Interviewer: The target is a peptidase M23 domain-containing protein from Micrococcales: MMKIFTLLALLLSIGETAFSVPEIWAEPVPYFEVERSFIAPVTAKGSGHRGLDFVVEDDQSVLAPVGGVVTFEGIVVDRSVVTFRTNAGLLVSFEQVCSLVSPGQQITGSKPVGTRCTTHDSFSEHCQKCVHLSVRSEFGYLNPELFLGTLEPSVLKL

The starting nanobody, numbered sequentially, is: DVQLVESGGGSVQAGGSLRLSCAASGRTFSKRPFAWFRQAPGKEREFVVAIYLRAGVTSYADSVKGRFTISVDNAKDTVYLQMNSLKPEDTAVYYCAAPGPSPDGPGREPYWGLGTQVTVSS

Modelled complex:
């Protein structure tokens, strides 16, 4: 019995070290359009934005940008939320999304994970067709555009 | 357990350069993420940069973009921070950070090094 578990652990270790390709993220909808970009919170007026908002049309599903395991789906305060942990260990959350997936479910890139779910249409909202995407680790929130290839990671800001 | 040892700090005039090193030891360093944070006197610890090797992503704080560059030598389990065009505002203790133990609940923190002092004079 113990020797079988030792062999499995060794095989997993070998698999991890054989080669590693960076995870390539797919856009969560066709014709991906960012309405409001990530903004690191730096002002006392709360101008920070810990994710990005993108447009989702009524006939579109929201797709997983990368594979992982679903960790949560449900209503948080006033928003429907889907969260999954990527194979790289990041937490990815969609807000204003009614889930097509369940906690514990393994998902792959480009799998439909939900549809835009508006519980309240506000006349004053800047983007009534938006879904919020956030990416975080134990080091904090990250700009999701760095993963989607829409922002170069090392661009000089001059 | 992971141990992190920073080195390469020192004093430099504004506009100068320094290169920090962080040697990681312990279990399993292949393709793990690393970060640099800094703390100036009287201020909270501030994010500087993280590299997510499995994701192939590097994320810089806006205040250091274009001046600082993170790199990793996988063979030596060492992460570097090249700091160019240094400003007096960059004066701080710089800390290397690695992922903590598996998330087990609230309050888990990254592993931190002891820090290395960087002083930038006018």
């Amino acid at each position: 019995m113990m020797k079988i578990f030792t062999l499995l652990a060794l095989l997993l270790s070998i698999g991890e070290t054989a080669f590693s390709v960076p995870e390539i993220w797919a856009e969560p909808v066709p014709y991906f359009e960012v309405e409001r970009s990530f903004i690191a919170p730096v002002t006392a007026k709360g101008s920070g934005h810990r994710g990005l908002d993108f447009v989702v049309e009524d006939d579109q599903s929201v797709l997983a940008p990368v594979g992982g395991v679903v960790t949560f789906e449900g209503i948080v305060v006033d928003r429907s939320v889907v969260t999954f942990r990527t194979n790289a260990g990041l937490l990815v959350s969609f807000e204003q999304v009614c889930s097509l997936v369940s906690p514990g479910q393994q998902i792959t890139g480009s799998k439909p994970v939900g549809t835009r779910c508006t519980t309240h249409d506000s006349f004053s909202e800047h983007c009534q067709k938006c879904v919020h995407l956030s990416v975080r680790s134990e080091f904090g929130y990250l700009n999701p555009e760095l993963f989607l290839g829409t922002l170069e990671p090392s661009v000089l800001k001059l | 357990d992971v141990q992190l040892v920073e080195s390469g700090g020192g004093s430099v005039q504004a506009g100068g350069s320094l290169r920090l090193s962080c040697a990681a030891s312990g279990r399993t360093f292949s393709k793990r993420p690393f970060a640099w944070f800094r703390q100036a006197p009287g201020k909270e610890r501030e994010f500087v940069v993280a590299i997510y090797l499995r994701a192939g992503v590097t994320s810089y704080a806006d205040s250091v973009k274009g001046r600082f560059t993170i790199s990793v030598d996988n063979a030596k389990d060492t992460v570097y921070l090249q700091m160019n065009s240094l400003k007096p505002e960059d004066t701080a203790v710089y800390y290397c950070a690695a992922p903590g133990p598996s998330p087990d609940g609230p309050g888990r923190e990254p592993y931190w090094g002891l820090g290395t002092q960087v002083t930038v004079s006018s």

Designer: Every structure and effect here is a prediction, and none comes from a binding measurement.

Interviewer: What happens with p.Pro33Trp, p.Ala35Met, p.Tyr52Ser and p.Thr58Met?

Designer: Together they are expected to hurt. Originally, the binder's Pro33, Ala35 and Tyr52 surround target Phe139, and Tyr52 also hydrogen-bonds to Ser137. Enlarging those small residues while removing the ring may spoil the fit, but the variant cannot be placed reliably.

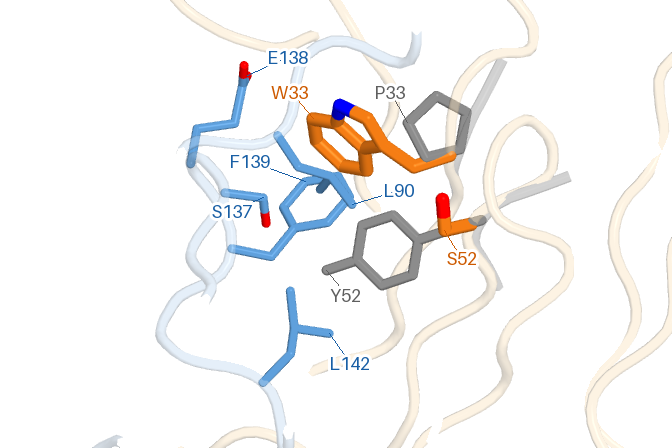
p.Tyr52Ser and p.Pro33Trp overlaid on the earlier pose near Ser137 and Phe139, with old side chains gray, new ones orange and target residues blue. The close-ups each come from a single predicted structure, whose polar contacts are dashed; the discussion ignores those that don't recur across predictions.

Interviewer: And p.Ala55Pro with p.Pro110Arg?

Designer: This pair is also expected to hurt, leaving the docking uncertain. Ala55 in CDR2 only grazes the target, while Pro110 in CDR3 rests against its Phe139. A long, charged arginine may replace that compact ring poorly.

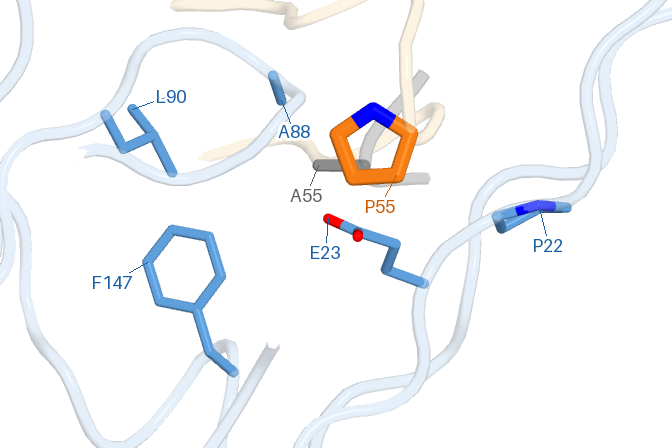
p.Ala55Pro near target Glu23, Leu90 and Phe147.

Interviewer: What about p.Phe34Ser and p.Ala50Asp?

Designer: They are expected to hurt, and no dependable pose emerges. Both original residues have only marginal contact with target Phe139. Losing an aromatic side chain could unsettle the nanobody's fold, or aspartate could be unwelcome beside that nonpolar ring.

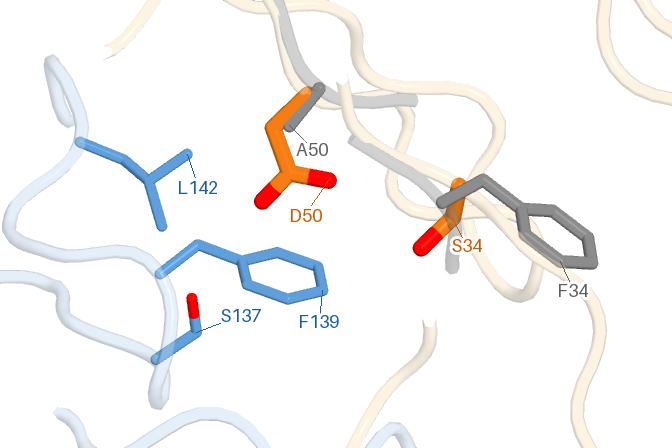
p.Ala50Asp and p.Phe34Ser overlaid on the earlier pose near target Phe139 and Leu142.

Interviewer: How do p.Ser59Asn, p.Pro99Phe and p.Pro110Met fare?

Designer: The combination is expected to hurt. Ser59 is peripheral, but both CDR3 prolines lean on target Phe139. Larger, more flexible replacements might distort the loop, though the pose is too uncertain to tell.

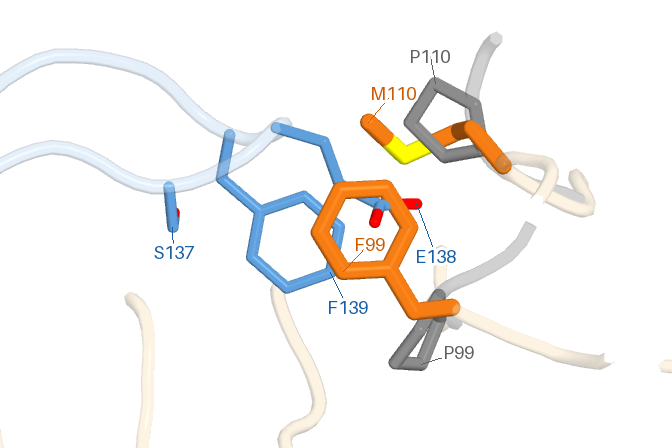
p.Pro99Phe and p.Pro110Met overlaid on the earlier pose near target Glu138 and Phe139.

Interviewer: Suppose we combine p.Tyr52Trp, p.Ala98Gln and p.Pro110Arg?

Designer: That is expected to hurt, again without a trustworthy pose. Tyr52 fits among target Leu90, Ser137, Phe139 and Leu142, where tryptophan may be too bulky. However, the other substitutions also border Phe139 and could be responsible.

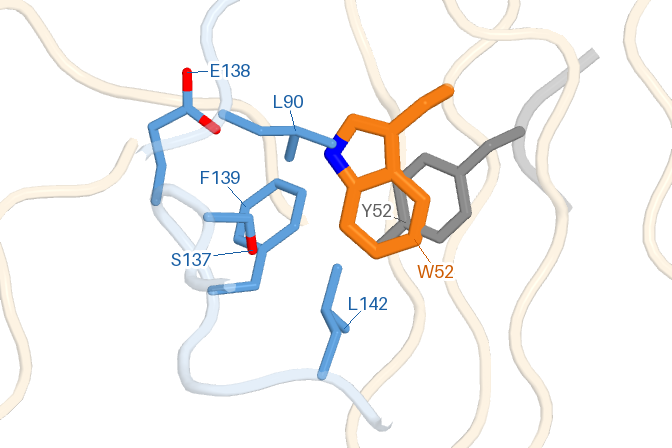
p.Tyr52Trp among target Leu90, Ser137, Phe139 and Leu142.

Interviewer: And p.Tyr52Thr with p.Pro99Met?

Designer: They too are expected to hurt, so the starting design remains the current lead. Both original residues contact target Phe139. Threonine keeps a hydroxyl but lacks tyrosine's reach and flat surface, although the unresolved docking leaves that explanation tentative.

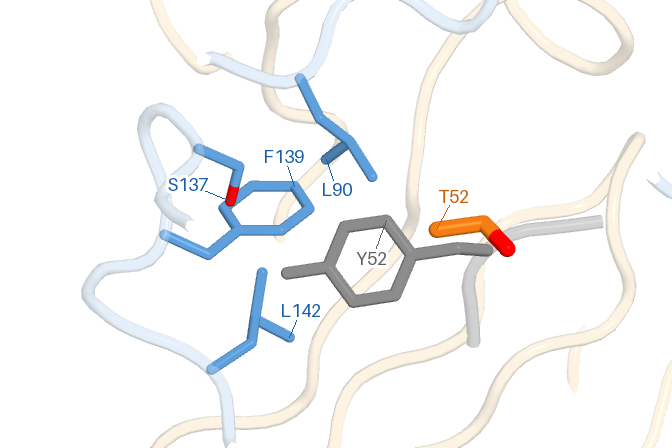
p.Tyr52Thr overlaid on the earlier pose near target Ser137, Phe139 and Leu142.

Interviewer: What does p.Ala55Val do alone?

Designer: It is expected to help, and becomes the current lead. Where alanine only brushes Phe147 in a target helix, valine packs against it, and the pose shifts. The extra methyl groups probably fill a hydrophobic gap.

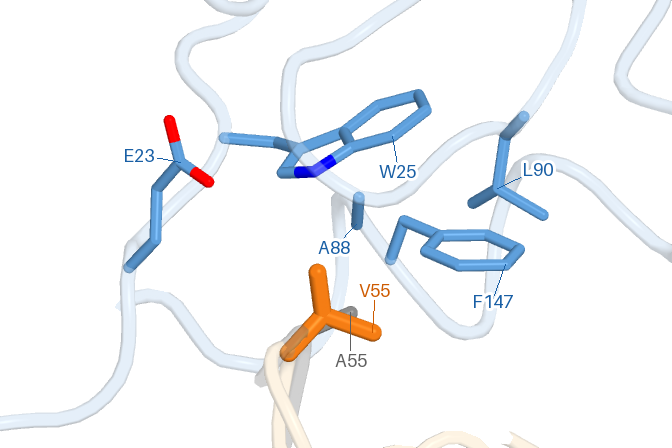
p.Ala55Val near target Glu23, Leu90 and Phe147.

Interviewer: How about p.Arg32Tyr?

Designer: It is expected to make little difference and is not kept. Neither side chain at this CDR1 position touches the target consistently. Binder Pro99 gains contact with target Glu138, without evident benefit.

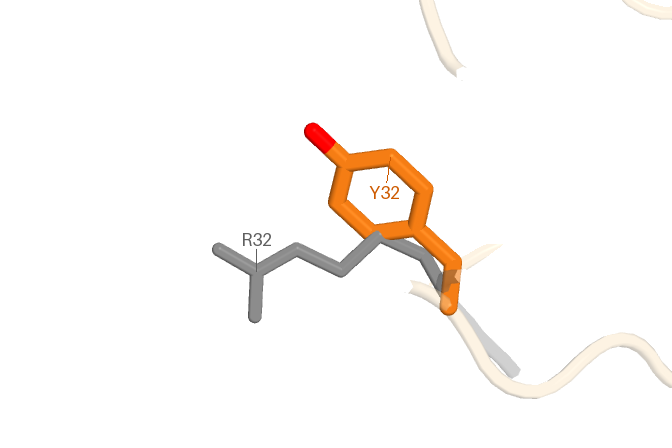
p.Arg32Tyr, with no target residue close enough to draw.

Interviewer: What comes of p.Arg54Lys, p.Ala98Leu and p.Arg108Pro?

Designer: They are expected to hurt badly, with no credible pose. In the current lead, Arg54 hydrogen-bonds to the backbone of target Asn87 and contacts Ala88, while Ala98 and Arg108 skim Phe139 and Glu138, respectively. Losing that bond or reshaping CDR3 could be responsible.

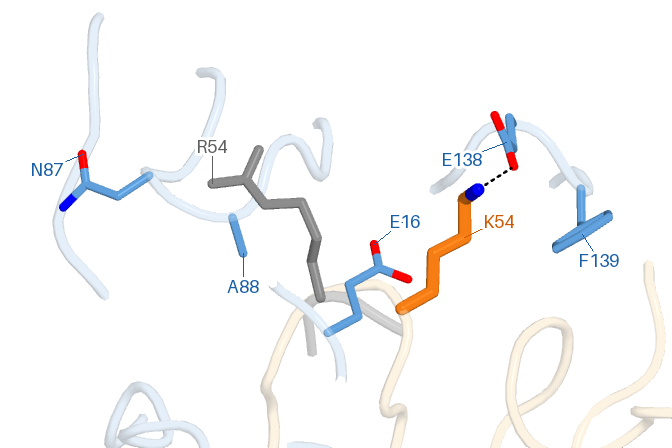
p.Arg54Lys near target Asn87 and Ala88.

Interviewer: And p.Arg54Lys with p.Val57Ile?

Designer: This pairing is expected to help, and both carry forward. Lys54 keeps the contact with target Ala88 but loses the bond to Asn87, which points to the CDR3 substitutions in the previous setback. Ile57, like valine, lies against target Leu146 and Phe147, perhaps covering them better. Binder Glu44 gains a hydrogen bond to target Thr43, and binder Val55 a backbone bond to Glu23. The credit cannot be divided.

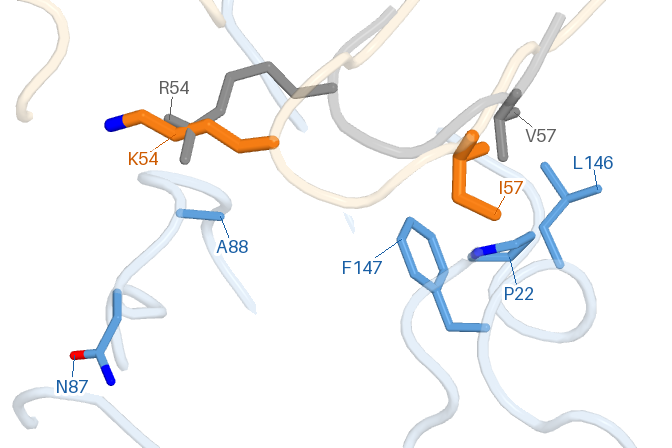
p.Arg54Lys and p.Val57Ile near target Ala88, Leu146 and Phe147.

Interviewer: What about p.Ser102Thr?

Designer: It is expected to leave things much as they are, and is dropped. Neither residue makes lasting contact from this CDR3 position. Binder Glu44 loses its bond to target Thr43, suggesting that bond matters little.

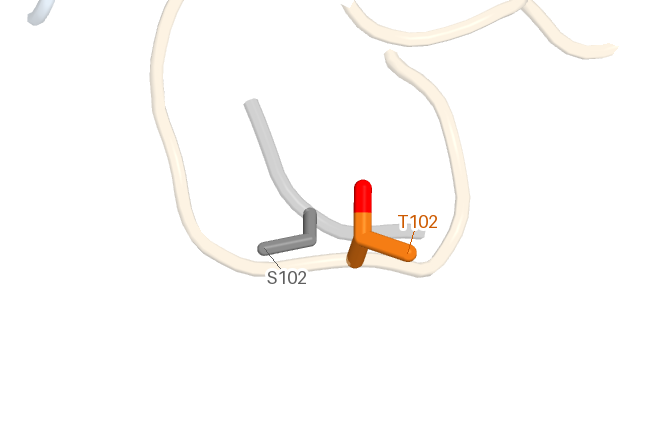
p.Ser102Thr, with no target residue within drawing range.

Interviewer: How do p.Pro33Asn, p.Thr58Ile and p.Pro99Gly fare?

Designer: They are expected to help and give us the current lead. Asn33 preserves proline's contact with target Phe139, and its amide adds a hydrogen bond to Glu138. Ile58 reaches target Ser154 and Leu156, offering nonpolar surface where threonine had no stable contact. Gly99, like proline here, hardly engages.

The pose shifts, bringing binder Ala50 against Phe139 while Glu44 loses its bond to target Thr43 and Lys54 leaves Ala88. No substitution can claim the gain alone.

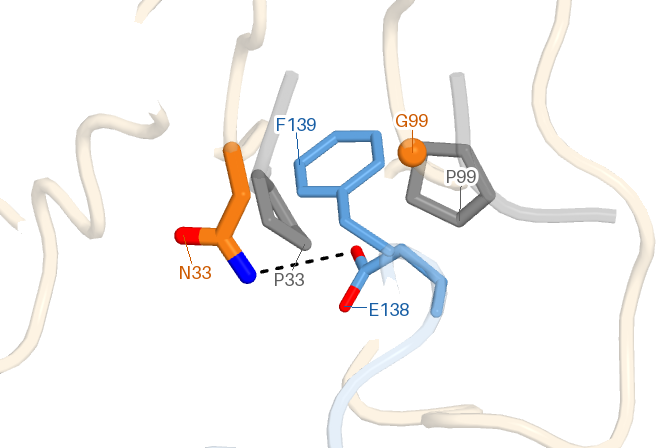
p.Pro33Asn and p.Pro99Gly beside target Glu138 and Phe139.

Interviewer: What is the effect of p.Tyr52Glu?

Designer: It is expected to hurt severely. Glutamate still hydrogen-bonds to target Ser137 and touches Leu142, but loses Leu90 and Phe139. Binder Ala50 also leaves Phe139, although Gly100 gains a backbone bond to target Glu138. Hydrogen bonding evidently cannot make up for exchanging an aromatic ring for a charge in this hydrophobic patch.

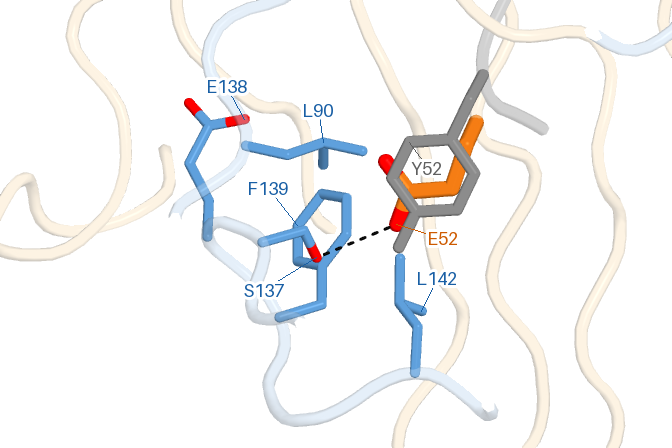
p.Tyr52Glu among target Leu90, Ser137, Phe139 and Leu142.

Interviewer: And p.Asn33Asp, p.Gly56Ser, p.Pro103Asn and p.Pro106Val?

Designer: The set is expected to help, and all are kept. In CDR3, Asn103 retains proline's contact with target Ala88, adds Gly89, and forms hydrogen bonds through its backbone to Arg85 and with the backbone of Asn87. Val106 settles against target Leu91, Arg136 and Ser137, where proline had only glancing contacts. Binder Glu44 and Gly100 gain hydrogen bonds to target Thr43 and Glu138, respectively, while Ser56 stays peripheral.

Asp33 still touches Phe139, but trades the bond to Glu138 for a nearby like charge. The CDR3 gains may outweigh that repulsion, though no substitution is isolated.

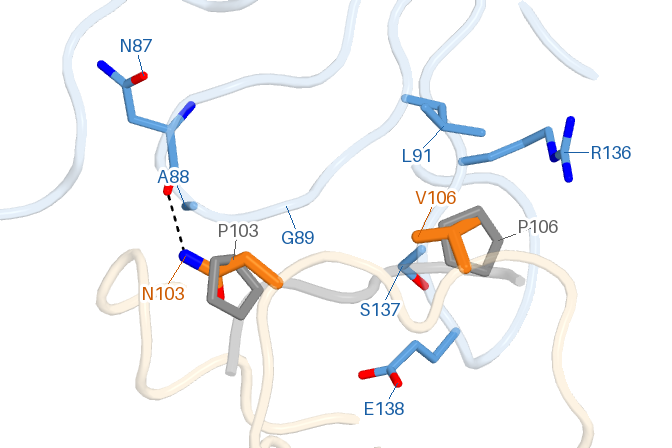
p.Pro106Val and p.Pro103Asn near target Asn87, Ala88, Leu91 and Arg136.

Interviewer: What happens with p.Gly99Leu?

Designer: It is expected to hurt greatly. Leucine packs against target Phe139, which glycine only skirts, but the pose shifts and binder Asp33 loses that ring. Asp33 also escapes the repulsion from Glu138, and CDR2 gains contacts with target Ala88, Leu90 and Leu146, so contacts alone explain the result poorly. Leucine may crowd the site or restrict the loop.

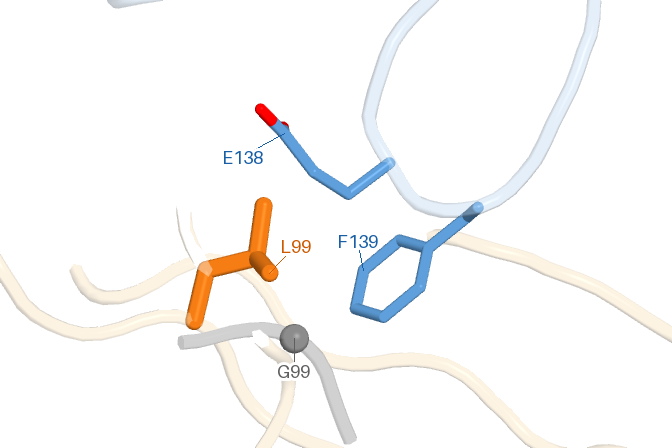
p.Gly99Leu beside target Glu138 and Phe139.

Interviewer: And p.Asp33Thr, p.Tyr52Phe, p.Gly100Tyr and p.Asp104Gly?

Designer: Together they are expected to hurt substantially. Thr33 removes the repulsion and keeps target Phe139. Phe52 gains Leu90 but loses Phe139 and, lacking a hydroxyl, the bond to Ser137. Tyr100 keeps the backbone bond to Glu138, and position 104 stays marginal. Binder Glu44 and Glu46 also lose target Thr43 and Val42. The missing hydroxyl is a plausible cause, but only one of several.

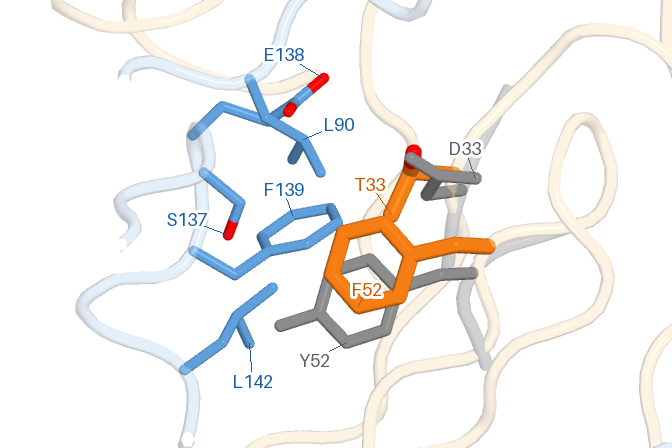
p.Tyr52Phe and p.Asp33Thr near target Ser137, Glu138 and Phe139.

Interviewer: Which design comes out best overall?

Designer: The current lead, with Asp33, Lys54, Val55, Ser56, Ile57, Ile58, Gly99, Asn103 and Val106. It is predicted to be far better than the start, with a confidently modelled interface: DVQLVESGGGSVQAGGSLRLSCAASGRTFSKRDFAWFRQAPGKEREFVVAIYLKVSIISYADSVKGRFTISVDNAKDTVYLQMNSLKPEDTAVYYCAAGGPSNDGVGREPYWGLGTQVTVSS

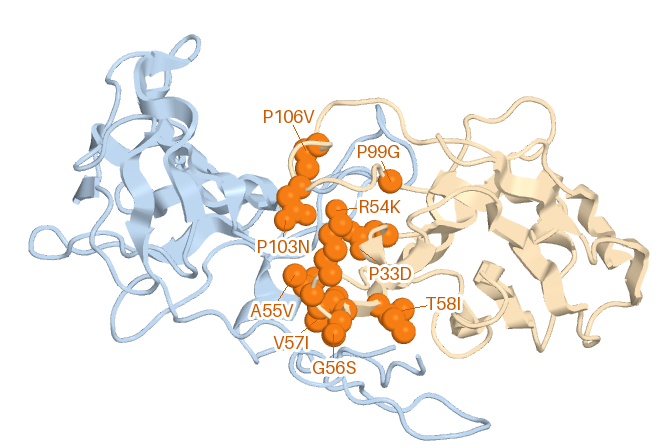
The final complex, with the target pale blue, the binder pale orange and side chains that differ from the start as orange spheres.

Interviewer: What does this target want from a binder?

Designer: The predictions favor enclosing the target's loop residue Phe139 with binder positions 33, 35, 37, 50, 52, 97 and 110, mostly compact or aromatic side chains. Tyrosine suits 52, offering a ring for packing and a hydroxyl for target Ser137. Branched hydrophobic residues suit 55 against target Phe147 and, on evidence from combined substitutions, 58 against Leu156 and 106 against Leu91. Asparagine at 103 supplies hydrogen bonding near target Asn87, while the backbone at 100 engages Glu138.

They argue against a negative charge at 52 and a bulky residue at 99, and suggest caution about replacing Pro110. Asp33 is tolerated beside target Glu138, but nothing shows that its charge helps.